The target is the EKC/KEOPS complex subunit cgi121 from Schizosaccharomyces pombe.

Target sequence: MILPLFPETQVHVFVYENVSNCAAIHEQLISQNPIYDYAFLDAATILYKKQVYSAIIRALEDRRDEQMKTKTIHSEVILSLSPKTEISSAFRQFSMTKKSKNIVVVKIDSKLTEEEEFERLDKLVEGNRVEFSDEELQKLIDFKVLKKNYKLDPSTLENPLASILSSIALRGYS

Starting nanobody, numbered sequentially along the chain: DVQLVESGGGLVQAGGSLRLSCAASGFTFSSYAMYWGRQAPGKGREWVSGISWRGGSTAYASSVKGRFTISRDNAKNTLYLQMNNLKPEDTALYYCAAGLFPYYTDEADYDYWGQGTQVTVSS

Here is the predicted structure of the unmutated complex.
């Protein structure tokens, strides 16, 4: 996928349910194994495609402006999901953990087609691929987690998308 | 209430320049991506340009790239379009729009629109 504002940057997003090897993947991420150079998100924290794409766009803008706070674009995507500036909080709240069951996986700067990138990723993730869609994400979300991460109250729960996207846009500027 | 109010349109000779402004109120301007569109007489609406929340990323329709420059001033809640080397085919009603999602290919993603300002380019 090519984002209109970043026409030379290819992005792929994959969703896996019932992942059995998150602990093994987590160990590889801690070890900084370059084969695992993706953003691994806990799907319990992701409700919308636009939530993920807004974080990606924020991370790409910060890279272009030399304002990145983390070492890689993939770790910057994880930070960009957070309404707060603290890196450790963002990773604790949005990253896949050893106990995660469903994940969203982001690849930025891919040189591969979606199918080719999937074939590579599928060797790493023991789980079932589902469509990256609002329909599938709604099945995997934990609304208690979403409410806590974005501090949603009863009025914002009617239209959480606007509050979530505003939080991503305003982080560090409010 | 949300308002987007365009100004700076008018009559200009081909090869000339105009600067459009869009004054925004009633929403948090800095959390919105902003857009310019235009509608020529007897034609459908055409996307012209878009700009991200803080102005770090811009995009242009091929017909205006290199001639038009979008910018924003979040302190003044104002969007701008600098139009240089104007051509008769640029004659249109120019309107601004706002959307929370900065991926702008569909008017269904826009939340707010202005009424527009007329630009007429004479040969």
């Amino acid at each position: 996928m090519i984002l209109p504002l970043f026409p030379e940057t290819q992005v792929h997003v994959f969703v896996y349910e019932n992942v059995s090897n998150c602990a093994a993947i987590h160990e590889q991420l801690i070890s900084q194994n370059p084969i695992y150079d993706y953003a691994f998100l806990d799907a319990a924290t992701i409700l919308y495609k636009k939530q993920v794409y807004s974080a990606i766009i924020r991370a790409l803008e910060d890279r272009r402006d030399e304002q990145m706070k983390t070492k890689t674009i993939h770790s910057e995507v994880i930070l960009s999901l957070s309404p707060k500036t603290e890196i450790s909080s963002a990773f604790r709240q949005f990253s896949m953990t050893k106990k995660s069951k469903n994940i969203v996986v982001v690849k930025i700067d891919s040189k591969l087609t979606e199918e080719e990138e999937f074939e590579r990723l599928d060797k790493l993730v023991e789980g079932n691929r589902v469509e990256f869609s609002d329909e599938e994400l709604q099945k995997l979300i934990d609304f208690k987690v979403l409410k806590k991460n974005y501090k949603l109250d009863p009025s914002t729960l009617e239209n959480p998308l606007a509050s979530i996207l505003s939080s991503i846009a305003l982080r560090g500027y409010s | 209430d949300v308002q987007l109010v365009e100004s700076g349109g008018g009559l200009v000779q081909a090869g000339g320049s105009l600067r459009l402004s869009c004054a925004a109120s009633g929403f948090t301007f800095s959390s919105y991506a902003m857009y310019w569109g235009r509608q020529a007489p007897g034609k459908g609406r055409e996307w012209v340009s878009g700009i991200s929340w803080r102005g770090g990323s811009t995009a242009y329709a091929s017909s205006v790239k290199g001639r038009f420059t979008i910018s924003r001033d979040n302190a003044k809640n104002t969007l701008y379009l600098q139009m240089n080397n104007l051509k008769p085919e640029d004659t249109a009603l120019y309107y601004c729009a706002a959307g929370l999602f900065p991926y702008y290919t569909d008017e269904a993603d826009y939340d707010y629109w202005g009424q527009g300002t007329q630009v007429t380019v004479s040969s």

Every structure and every effect on binding described here was computed, and none was measured in an experiment.

## Mutant 1: A33P and Y104S

A33P with Y104S was predicted to disfavor complex formation. In the starting nanobody, A33 in CDR1 made no lasting contact, while Y104 in CDR3 rested against target L5. The mutant could not be placed reliably on the target, so contacts could not explain the result. Proline restricts the backbone and may have distorted CDR1, but neither mutation was tested alone. Both were dropped.

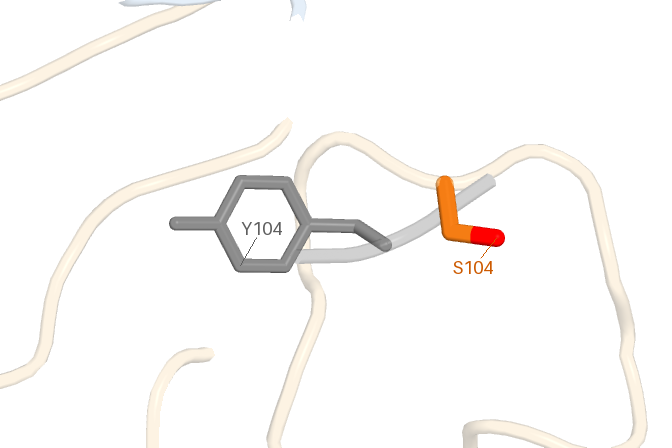
Y104S, with the old binder laid onto the new pose, the old side chain gray and the new one orange; target residues, blue in close-ups, are too distant to appear. Throughout, dashed lines are the polar contacts of just the one model drawn; the text follows the consensus of the predictions, so the two can differ.

## Mutant 2: Y104S and A108R

The binder carrying Y104S and A108R slightly outperformed the parent sequence in predicted binding. Serine gave up the tyrosine's packing against target L5, and CDR3 position 108 had no stable partner as either alanine or arginine. Binder W53 also lost its contact with target I57, and binder R54 its hydrogen bond to target Y173. These losses did not explain the gain, but the result suggested that Y104 was dispensable and that proline had been the likelier problem in mutant 1. Both mutations were kept.

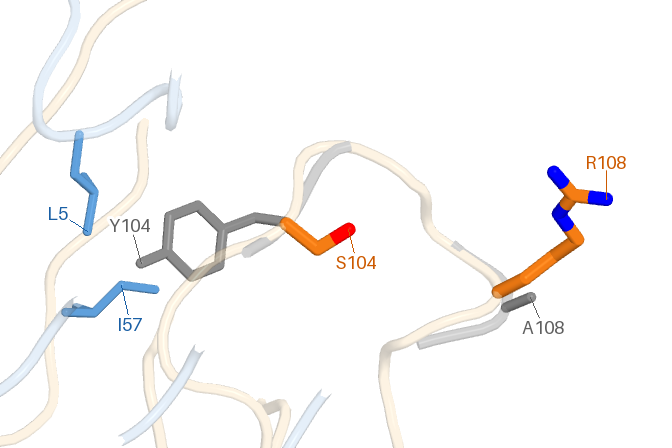
Y104S and A108R, with target L5 and I57.

## Mutant 3: T28R and R108A

For T28R with the reversion R108A, predicted binding was slightly weakened relative to the parent sequence. T28 in CDR1 had only grazed target L170, whereas the longer arginine lay against it. Position 108 still made no lasting contact. Any benefit of the closer packing may have been offset by placing a charge beside a leucine, or by removing R108. The parent sequence was retained.

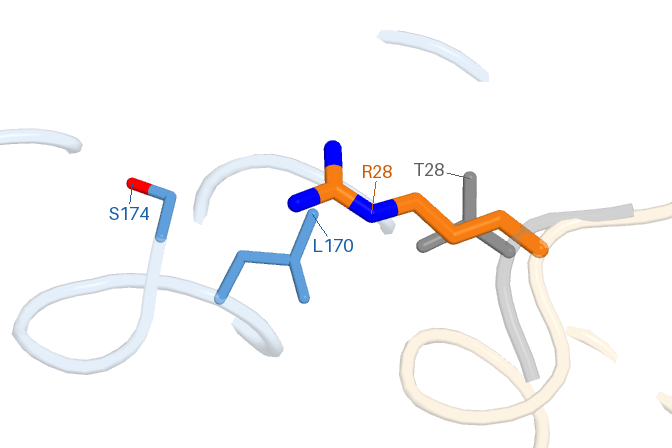
T28R, with target L170 and S174.

## Mutant 4: S104D and R108A

S104D with R108A likely disfavored complex formation, according to the model. Neither position held a target contact before or after, but the surrounding interface shifted. Binder S31 gained a hydrogen bond to target S166, binder W53 regained target I57, and binder F101 traded target Y53 for L165. Salt bridges were lost between binder R54 and target E61 and between binder D109 and target K50, which may have outweighed the gains. Neither mutation was kept.

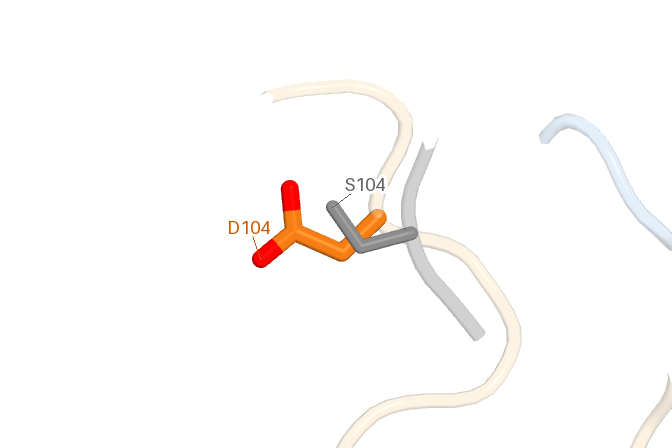
S104D, with no target residue near enough to be drawn.

## Mutant 5: S30D and R108A

The nanobody with S30D and R108A slightly surpassed the parent sequence in modelled binding. CDR1 position 30 only brushed target L170 as either serine or aspartate, and position 108 remained unengaged, so the contacts offered no clear reason. The mutant became the parent sequence, which now differed from the start by S30D and Y104S.

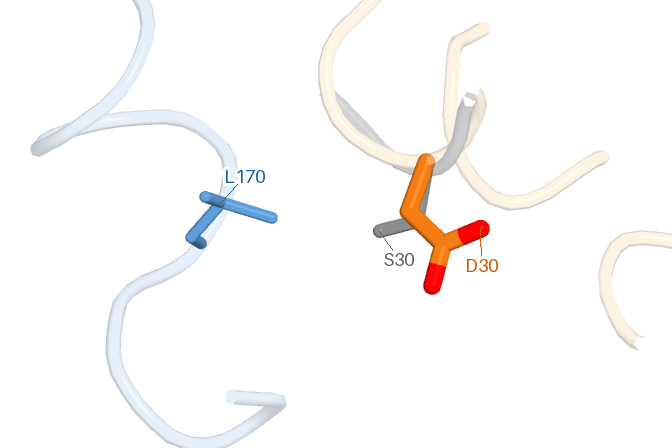
S30D, with target L170.

## Mutant 6: D30S and T105W

For D30S with T105W, the prediction was weaker binding than that of the parent sequence. The restored serine stayed at the fringe of target L170. In CDR3, T105 had lacked a stable partner, and the much larger tryptophan only just reached target P4. Binder S57 gained packing against target E61. The indole may have found too little surface to bury itself against, although the reversion could also have contributed. Both mutations were discarded.

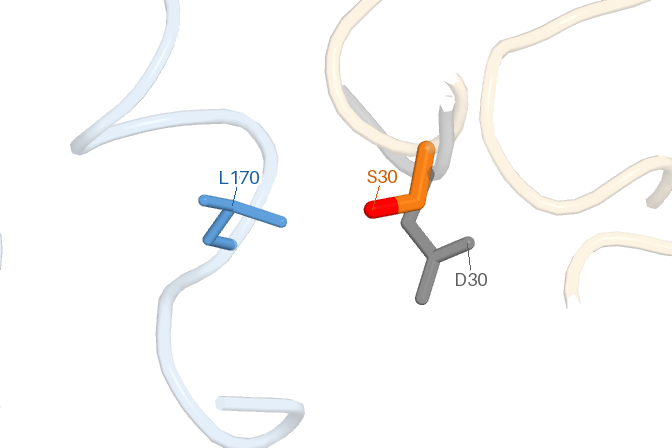
D30S, with target L170.

## Mutant 7: D30S and S52A

D30S with S52A was expected to disfavor complex formation. S52 in CDR2 had hydrogen-bonded to E61, on a target helix. Alanine has no hydroxyl to offer that carboxylate and made only glancing contact with target L5 and E61, while position 30 still skimmed target L170. The missing hydrogen bond was a plausible cause, though its effect was not separated from that of D30S. The parent sequence stayed unchanged.

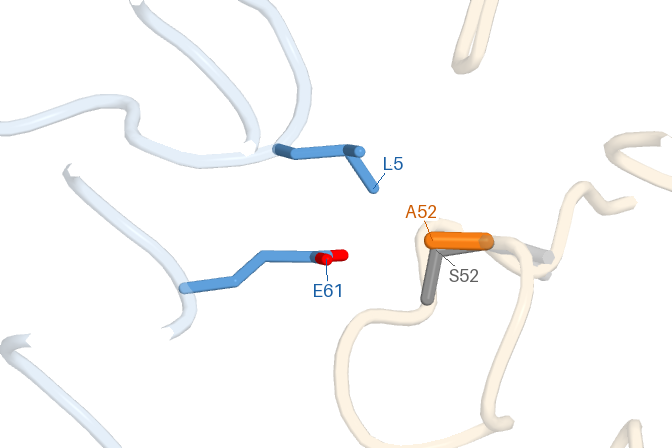
S52A, with target L5 and E61.

## Mutant 8: D30S and D111H

The binder carrying D30S and D111H underperformed the parent sequence in computed binding. Position 30 kept its faint contact with target L170, and CDR3 position 111 had no steady partner in either form. Elsewhere, binder F101 gained packing against target I57, but binder S31 and P102 lost theirs against target S166 and S54, respectively. Any effect of the histidine was therefore probably indirect, perhaps through the shape of the loop. Neither mutation was carried forward.

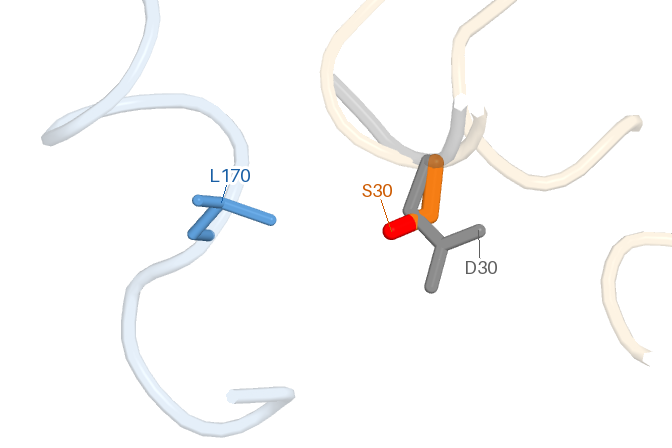
D30S, with target L170.

## Mutant 9: D30S and S104P

For D30S with S104P, predicted binding was greatly weakened relative to the parent sequence. Binder D30 had hardly reached target L170 and S104 had made no lasting contact, yet the mutant yielded no reliable pose. Because the preceding mutants with D30S had all kept a pose, proline was the stronger suspect. Even a residue that does not hold the target can matter if its backbone helps position its neighbors. Both mutations were dropped.

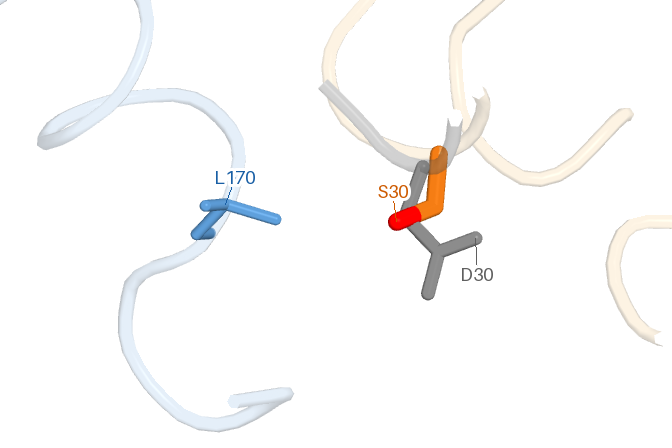
D30S, with target L170.

## Mutant 10: S31A, G56R and Y103F

Together, S31A, G56R and Y103F were predicted to favor complex formation by a large margin. G56 in CDR2 had offered only a backbone hydrogen bond to target R64. Arginine preserved that bond, formed salt bridges with target D62 and D65, and lay against E61 and D62. It also hydrogen-bonded to target Q67 and the backbone of E61. A long, positive side chain suited this acidic patch, despite the like charge of target R64 nearby.

The other mutations each removed a hydroxyl while preserving packing: binder A31 against target S166 and L170, and binder F103 against target P4 and L5. Binder F101 also gained contact with target I57. The new contacts pointed to G56R as the main contributor, but no mutant isolated it. All three mutations entered the parent sequence.

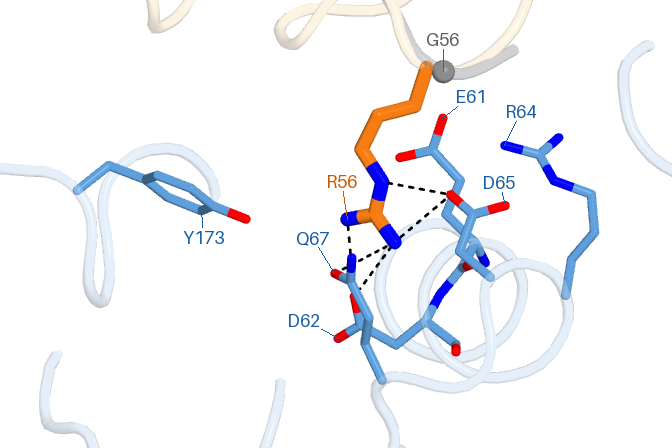
G56R, with target E61, D62, R64, D65, Q67 and Y173.

## Mutant 11: D30K, S52T and A59L

The nanobody with D30K, S52T and A59L outperformed the parent sequence in predicted binding. Lysine settled against target L170, which aspartate had only brushed. Threonine at position 52, unlike the earlier alanine, kept the hydrogen bond to target E61, and it added packing against that residue. In CDR2, A59 had grazed target L5, and leucine grazed both P4 and L5.

Binder R54 exchanged its packing against target Y173 for salt bridges with E61 and D62, while approaching the like-charged target R58. Binder A31 lost its packing against target S166, and binder R56 its bond to the backbone of target E61. The added packing and charge pairing may have outweighed these costs, with no single mutation shown to be responsible. All three were kept.

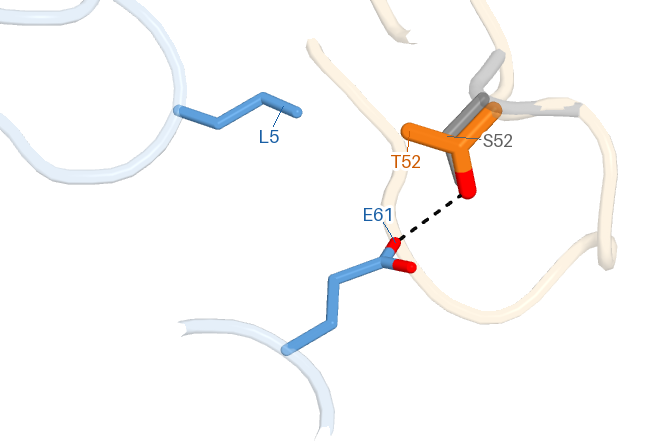
S52T, with target L5 and E61.

## Mutant 12: K30N and S104T

For K30N with S104T, modelled binding was slightly improved relative to the parent sequence. Asparagine replaced the lysine's packing with light contact to target L170 and Y173, and position 104 remained without a stable partner. Binder R54 left its salt bridges with target E61 and D62, returned to Y173 and hydrogen-bonded to the backbone of target A169. Binder A31 recovered target S166, while binder T28 lost its packing against target L170. These exchanges gave no clear explanation for the small gain. Both mutations were carried forward.

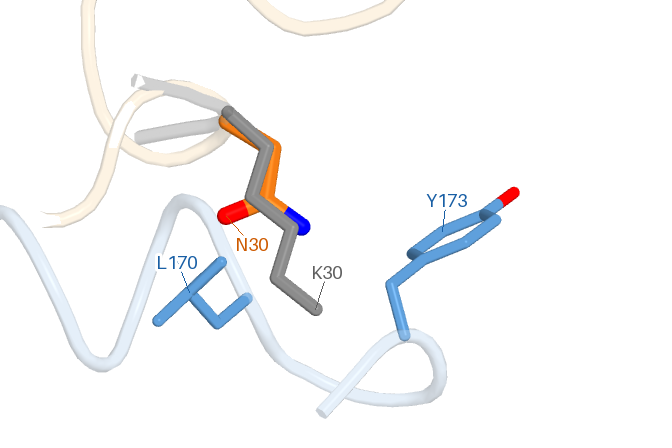
K30N, with target L170 and Y173.

## Mutant 13: S57R and F101Y

S57R with F101Y was predicted to strongly disfavor complex formation. The small S57 in CDR2 had fitted against target L5 and E61 and hydrogen-bonded to E61 and R64. Arginine kept the L5 contact and reached target D65 for a salt bridge, but it lost those hydrogen bonds and pressed against the positive target R64.

In CDR3, F101 had rested on target K50 and Y53. Tyrosine instead lay among target S54, I57, R58 and A169, hydrogen-bonding to E61 and the backbone of R58. Binder T52 lost its hold on target E61, and binder R54 its bond to target A169. New contacts from binder N30, W53 and R54 to target L170, Y173 and D62, respectively, did not compensate. Either mutation could have disrupted the network around target E61, and both were rejected.

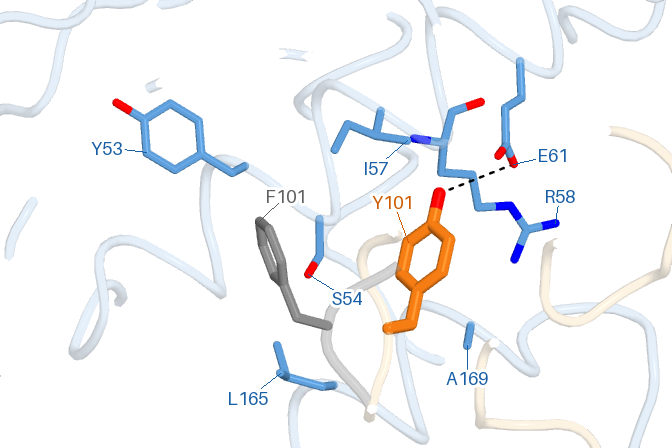
F101Y, with target Y53, S54, I57, R58, E61, L165 and A169.

## Mutant 14: E107F

The binder carrying E107F roughly matched the parent sequence in predicted binding. Neither glutamate nor phenylalanine at this CDR3 position made lasting contact with the target, which probably explained why so large a chemical change mattered so little. Binder N30 gained packing against target L170 without evident benefit. The mutation was not kept.

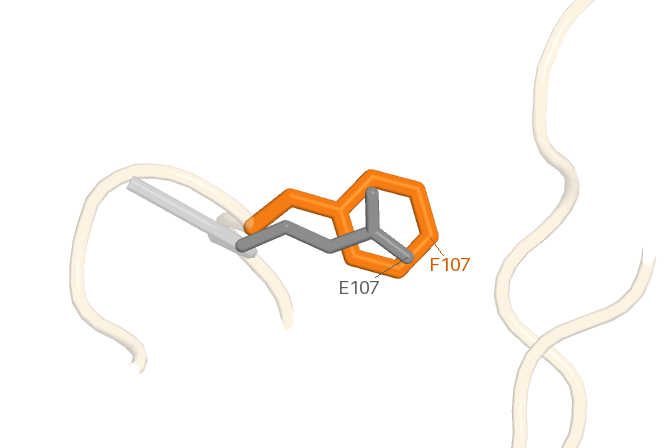
E107F, with no target residue near enough to be drawn.

## The final design and what the predictions favored

Mutant 12 was the best design overall, with far better predicted binding than the starting nanobody and a confidently modelled interface. It carried S30N, S31A, S52T, G56R, A59L, Y103F and Y104T.

Final sequence: DVQLVESGGGLVQAGGSLRLSCAASGFTFNAYAMYWGRQAPGKGREWVSGITWRGRSTLYASSVKGRFTISRDNAKNTLYLQMNNLKPEDTALYYCAAGLFPFTTDEADYDYWGQGTQVTVSS

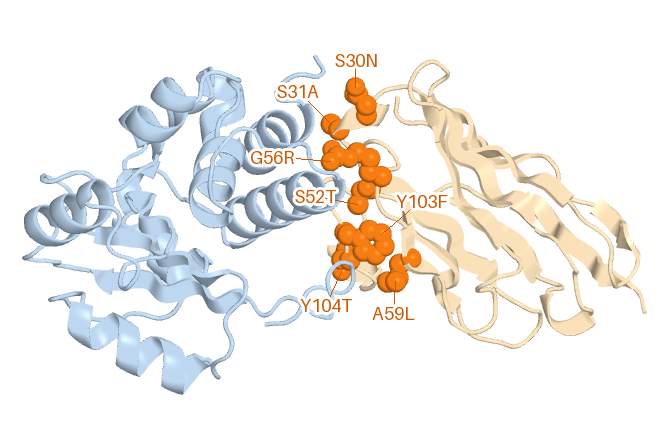
The whole final complex, with the target pale blue, the binder pale orange and the side chains that differ from the start as orange spheres.

The predictions favored a CDR2 that matched the polar target stretch from E61 to Q67. That meant arginine at binder position 56 for target D62 and D65, and small hydroxyl-bearing residues at binder positions 52 and 57 for target E61. Beside them, binder W53 covered target R58 and A169, and binder R54 lay against target Y173.

Around this polar center, the favored designs used mostly nonpolar side chains. Binder A31 met target S166 and L170, and binder L59 met target P4. In CDR3, L100 met target A162 and L165, F101 met target K50 and Y53, P102 met target S54 and I57, and F103 met target L5. Binder D109 supplied an acidic partner for target K50. Binder positions 30 and 104 accepted several polar residues, and position 107 appeared indifferent to the one change tried.

The changes to avoid were less certain, since each came with another mutation. The predictions went against designs with proline at binder position 33 or 104, without the hydroxyl at 52, or with S57R and F101Y together. Designs with S104D, T105W or D111H also fell behind, as did, slightly, the one with T28R. Above all, the predictions favored reaching the target's acidic patch while preserving the hydrogen bonds to its E61.